# Minibinder substitutions against an Fe-S metabolism associated domain

The target is an Fe-S metabolism associated domain-containing protein from Chlorophyta.

Target sequence: MARYKQLLFYAAKLPAMPAEQHQAENKVEGCVSQVWVVPELRDDGKIYWTADSDSQLTKGLAALLVLGLSGCSPAEILSLQPGFIEMLGLKQSLTPSRNNGFLNMFLKMQKLTLGLASSASGSN

Starting binder: MSDKEKAMINYLKIKEKFEAILYGKPFPEEHWKGFPVISKERREELKKLFGAEETEKFYEEYILKNQ

All structures and binding outcomes here are computed predictions, with no affinity measurements behind them.

## W32→F/F35→Y/L49→S

Binder loop residues W32 and F35 make no stable target contact, while L49, in helix 2, rests against target Q81, G83 and M87. With these substitutions, predicted affinity rises sharply, and the candidate becomes the reference.

F32 and S49 have no lasting partner, and Y35 only grazes target A75. However, the binder repositions, and its R42 gains a hydrogen bond to the backbone of target L78. The new placement may explain the gain, but no single substitution can be credited.

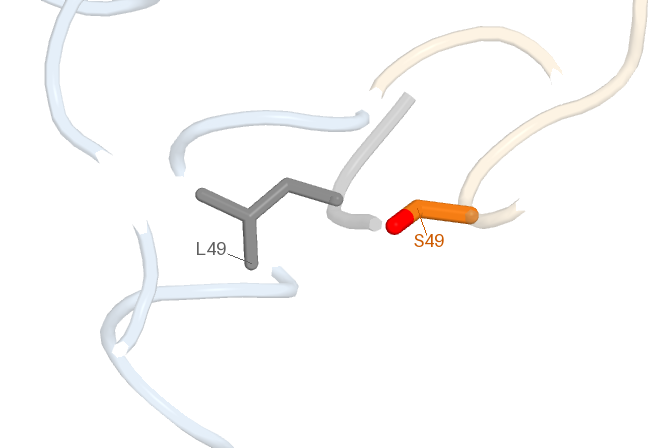
L49→S, with the old binder overlaid on the new placement: old side chain gray, new one orange, and no target residue (blue in close-ups) near enough to draw. In every panel, a dashed line is a polar contact in that particular model; the text counts only contacts that most of the models share.

## L22→Q

Binder L22, in helix 1, touches target L64 and L88. Put simply, L22→Q is predicted to make the binder stick more tightly, and it joins the reference.

Q22 hydrogen-bonds to the backbone of target L88 and, through its own backbone, to target Q6. Its amide probably satisfies a backbone group that leucine could only cover.

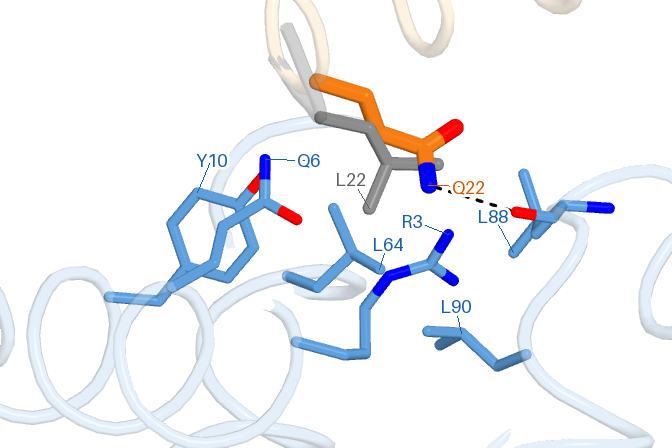
L22→Q among target R3, Q6, Y10, L64, L88 and L90.

## F18→M/P36→E/F50→H

Binder F18, in helix 1, covers target L64, L65, G68, L69, F84 and L88. Binder P36 grazes target A75, and binder F50 lies against target L107, Q110, K111 and L114. Bottom line: poorer predicted binding, so the reference stays.

M18 no longer reaches target L69, while E36 hydrogen-bonds to target S73 and H50 to the backbone of target L107. These bonds may not repay the loss of phenylalanine packing.

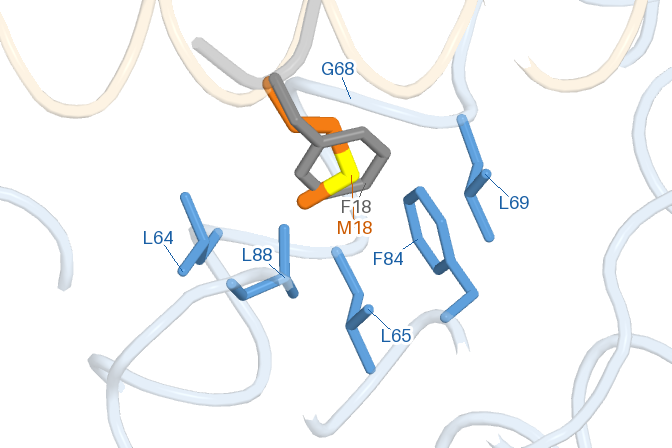
F18→M against target L64, L65, G68, L69, F84 and L88.

## I9→M

Binder I9 sits in helix 1 without a lasting target contact. This substitution is expected to leave the complex about as stable as before, and it is not kept. M9 also has no partner, which likely explains the indifference.

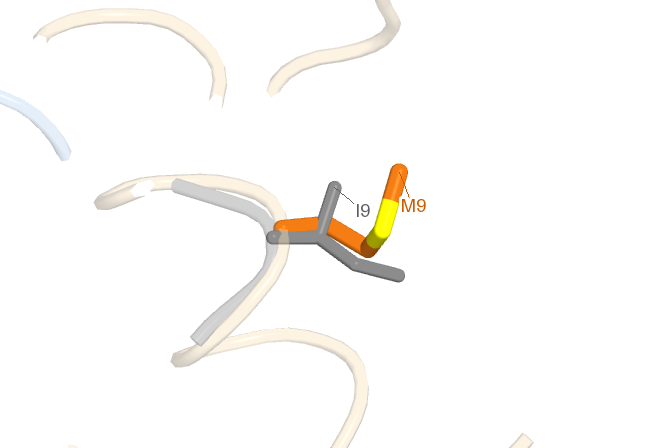
I9→M, with no target residue near enough to draw.

## N10→L/I38→E/E54→D

Binder N10 touches target E76, binder loop residue I38 meets target A75, L78 and S79, and binder E54 skims target L114 and S118. In the predictions, this candidate performs far worse than the reference.

No reliable bound arrangement emerges. A charge where I38 met nonpolar surface is one plausible cause.

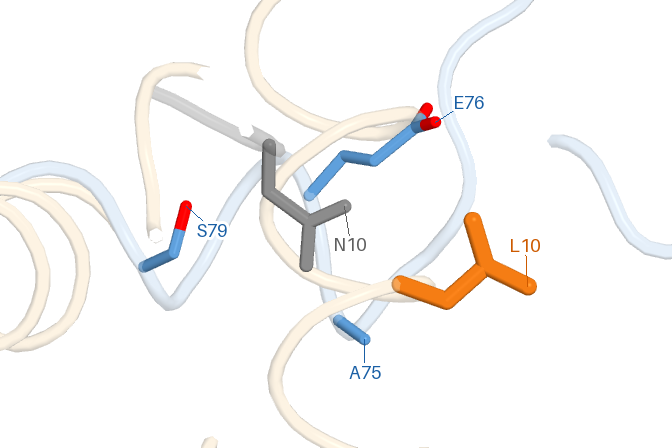
N10→L, overlaid on the reference placement, near target A75, E76 and S79.

## R42→N/E54→D/K57→P

Binder R42, in helix 2, hydrogen-bonds to target Q110 and the backbone of L78 and L80. In binder helix 3, E54 skims target L114 and S118, and K57 leans on that serine. When introduced together, these substitutions severely impair modelled binding.

The binder cannot be placed with confidence. Asparagine is probably too short to replace arginine's bonds, and proline may disrupt helix 3.

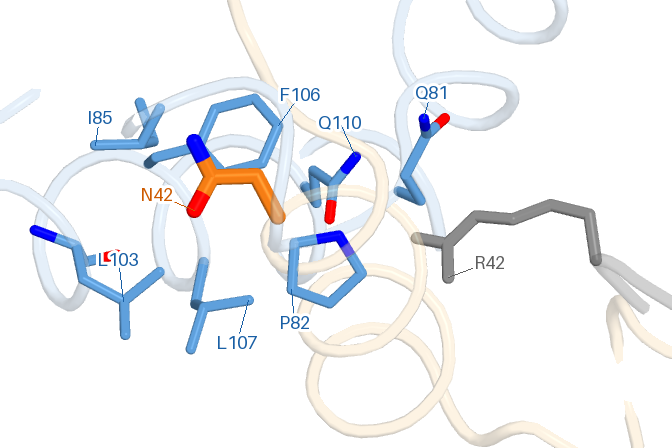
R42→N, overlaid on the reference placement, near target residues including Q81, P82 and Q110.

## K57→Y

Binder K57 rests on target S118. With K57→Y, computed affinity falls steeply.

Y57 holds no stable contact, and the binder shifts, drawing its I38 away from target A75 and L78. A flexible, charged side chain seems to support the placement better than a bulky ring.

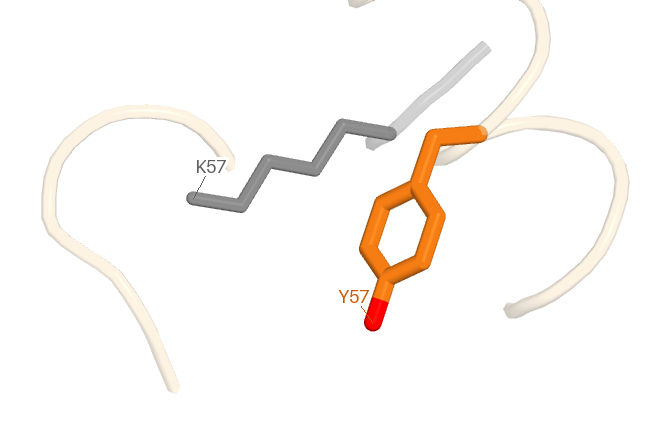
K57→Y, with the old binder overlaid on the new placement and no target residue near enough to draw.

## N10→K/G34→Y/R42→Y

Binder N10 touches target E76, which binder loop residue G34 also brushes. Binder R42 bonds to target L78, L80 and Q110. Put simply, this candidate is predicted to stick far less tightly.

The model finds no dependable complex. Tyrosine is unlikely to reproduce arginine's hydrogen bonds, though the other substitutions may also contribute.

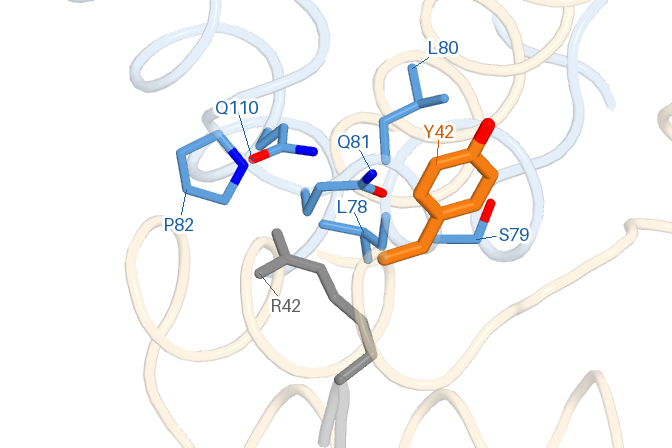
R42→Y, overlaid on the reference placement, beside target L78 through P82 and Q110.

## I14→M/Q22→I/Y62→I

Binder I14, in helix 1, contacts target C72, E76 and L80. Binder Q22 bonds to target Q6 and L88, and binder Y62, in helix 3, covers target P74, A75 and A117. Bottom line: much poorer predicted binding.

M14 additionally reaches target L69, but I22 loses the hydrogen bond to target L88, and I62 retains only target A117. Those losses probably outweigh the added packing.

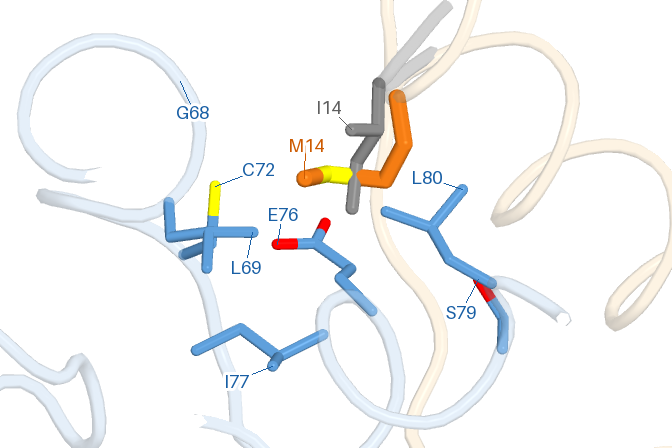
I14→M among target residues including L69, C72, E76 and L80.

## I9→M/I14→V/S49→I

Binder I9 and S49 lack stable partners, while binder I14 contacts target C72, E76 and L80. These substitutions are expected to strengthen the complex, and all enter the reference.

M9 remains free, V14 keeps target E76 and L80, and I49 now meets target P82. Since I9→M alone is about neutral, the gain plausibly comes from the new nonpolar contact, the smaller residue at 14, or both.

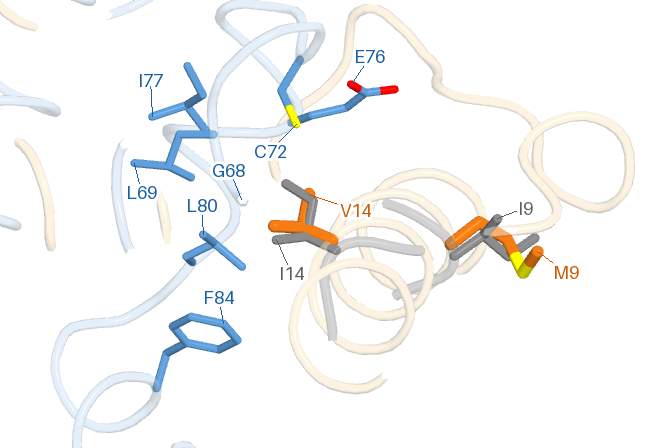
I14→V and I9→M, with target residues including C72, E76, L80 and F84.

## K15→R/F18→I/P36→D

Binder K15 touches target M87, binder F18 covers the target's patch around L65 and F84, and binder P36 grazes target A75. This candidate is predicted to perform far worse than the reference.

The binder shifts. R15 bonds to the backbone of target M87, but I18 misses target L65 and L69, and D36 has no partner. Isoleucine probably fills the patch less well than an aromatic ring.

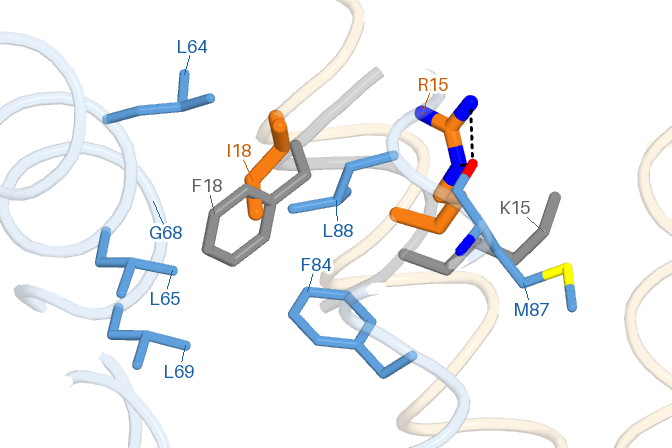
F18→I and K15→R, with target residues including L65, L69, F84, M87 and L88.

## F18→Y/Q22→G/F58→M

Binder F18 occupies that same patch, and binder Q22 bonds to target Q6 and L88. Binder F58, in helix 3, lies against target L78, L114 and A117. When introduced, these substitutions greatly impair predicted binding.

No trustworthy arrangement results. Possible causes include a buried hydroxyl at 18, the missing amide at 22 and the missing ring at 58.

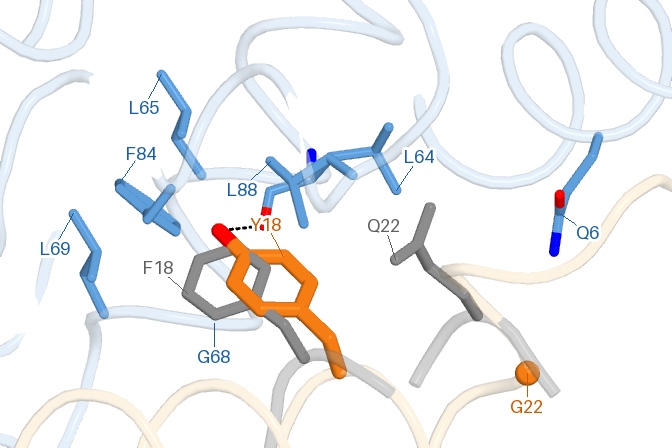
F18→Y and Q22→G, with target residues including Q6, L64, F84 and L88.

## N10→V

Binder N10, in helix 1, sits against target E76. With N10→V, predicted affinity falls.

V10 touches the same residue, so the contacts do not explain the decline.

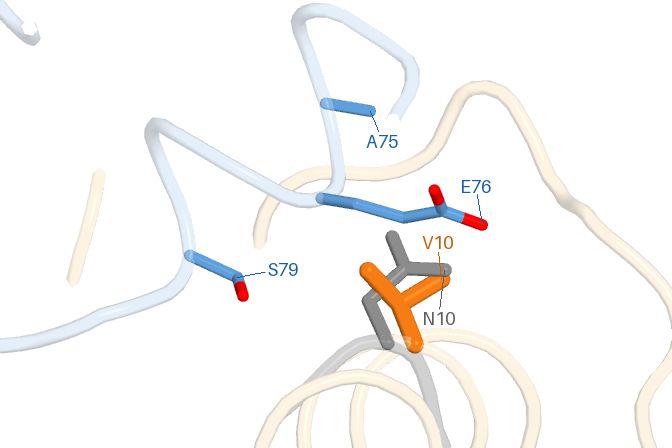
N10→V near target A75, E76 and S79.

## Y11→F

Binder Y11, in helix 1, lies across target L80, F84 and M87. Put simply, the modelled binder sticks about as before, and the reference keeps tyrosine.

F11 preserves those contacts, suggesting that the hydroxyl adds little.

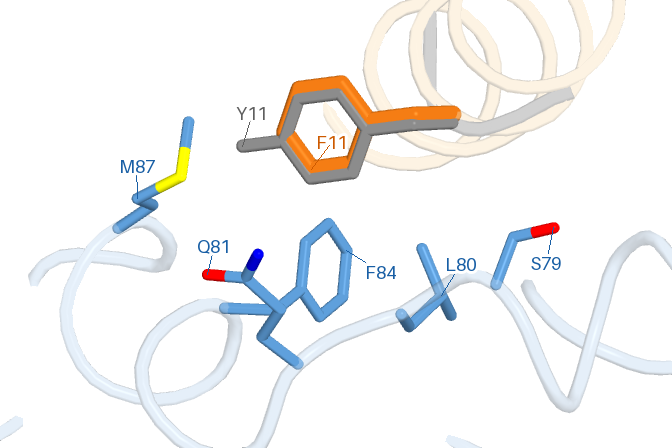
Y11→F beside target S79, L80, Q81, F84 and M87.

## Q22→D/P36→S/E54→Q

Binder Q22 bonds to target Q6 and L88. Binder P36 and E54 only brush the target, at A75 and at L114 and S118 respectively. Bottom line: far poorer computed binding.

The binder's placement is uncertain. Aspartate's side chain cannot donate a hydrogen bond as glutamine's does, which may contribute.

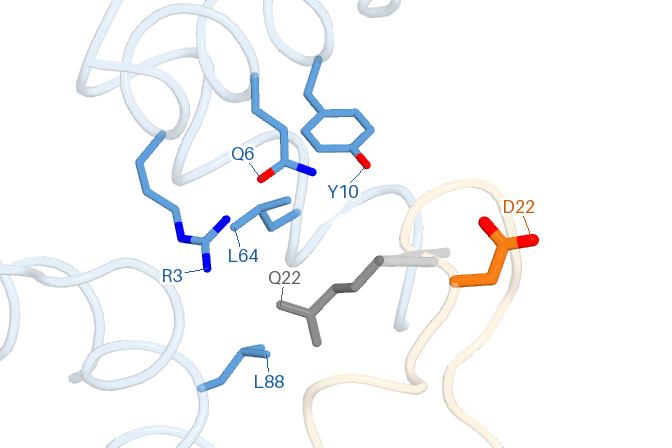
Q22→D among target R3, Q6, Y10, L64 and L88.

## E45→P

Binder E45, in helix 2, makes only glancing contact with target Q81 and P82. E45→P is expected to weaken the complex greatly.

No credible bound structure is predicted. Proline likely distorts the helix carrying binder R42, I49 and F50.

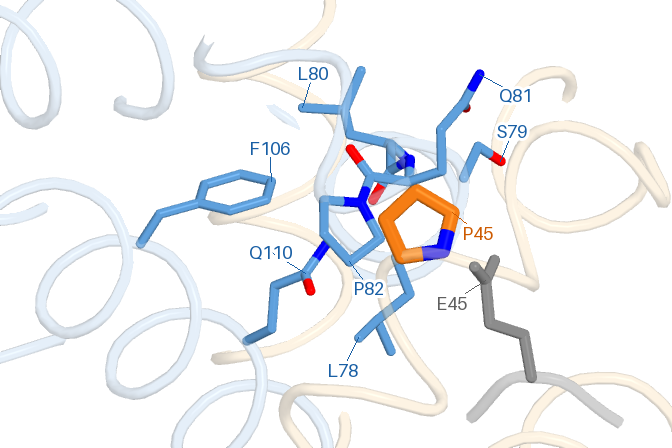
E45→P, overlaid on the reference placement, near target residues including Q81, P82 and Q110.

## I9→M/I14→V/L22→Q/W32→F/F35→Y/L49→I

These accumulated substitutions give the best design, predicted to bind far better than the start, with a confidently modelled interface.

Final binder: MSDKEKAMMNYLKVKEKFEAIQYGKPFPEEHFKGYPVISKERREELKKIFGAEETEKFYEEYILKNQ

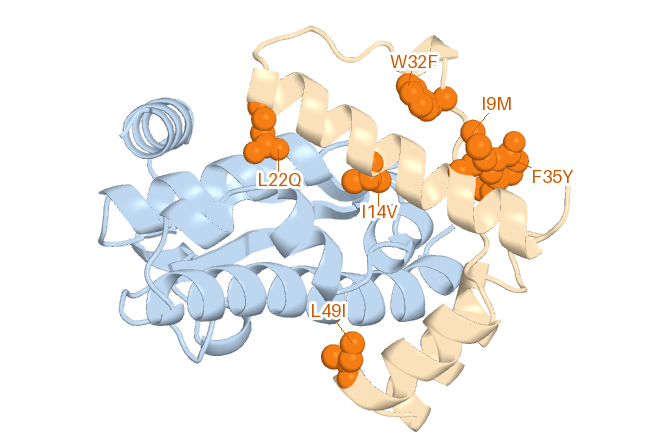
The final complex, with the target pale blue, the binder pale orange and side chains that differ from the start as orange spheres.

## What this target wants from a binder

The predictions favor nonpolar helix 1 side chains against the target's hydrophobic surface: phenylalanine at 18, tyrosine or phenylalanine at 11, and perhaps a compact residue such as valine at 14. Nearby, binder Q22, which bonds to the target backbone, is preferred over leucine, and N10 over valine.

On binder helices 2 and 3, the favored design uses R42 to hydrogen-bond with target L78, L80 and Q110, I49 to meet target P82, and K57 to meet target S118. Binder F50, F58 and Y62 supply aromatic packing. Of these positions, only 57 is tested alone, so the other preferences are tentative.

The predictions disfavor tyrosine at 57 and proline within the helices, even where contact is slight. Combined substitutions also argue against replacing binder F18 or R42, or placing acidic residues at 22 or 38.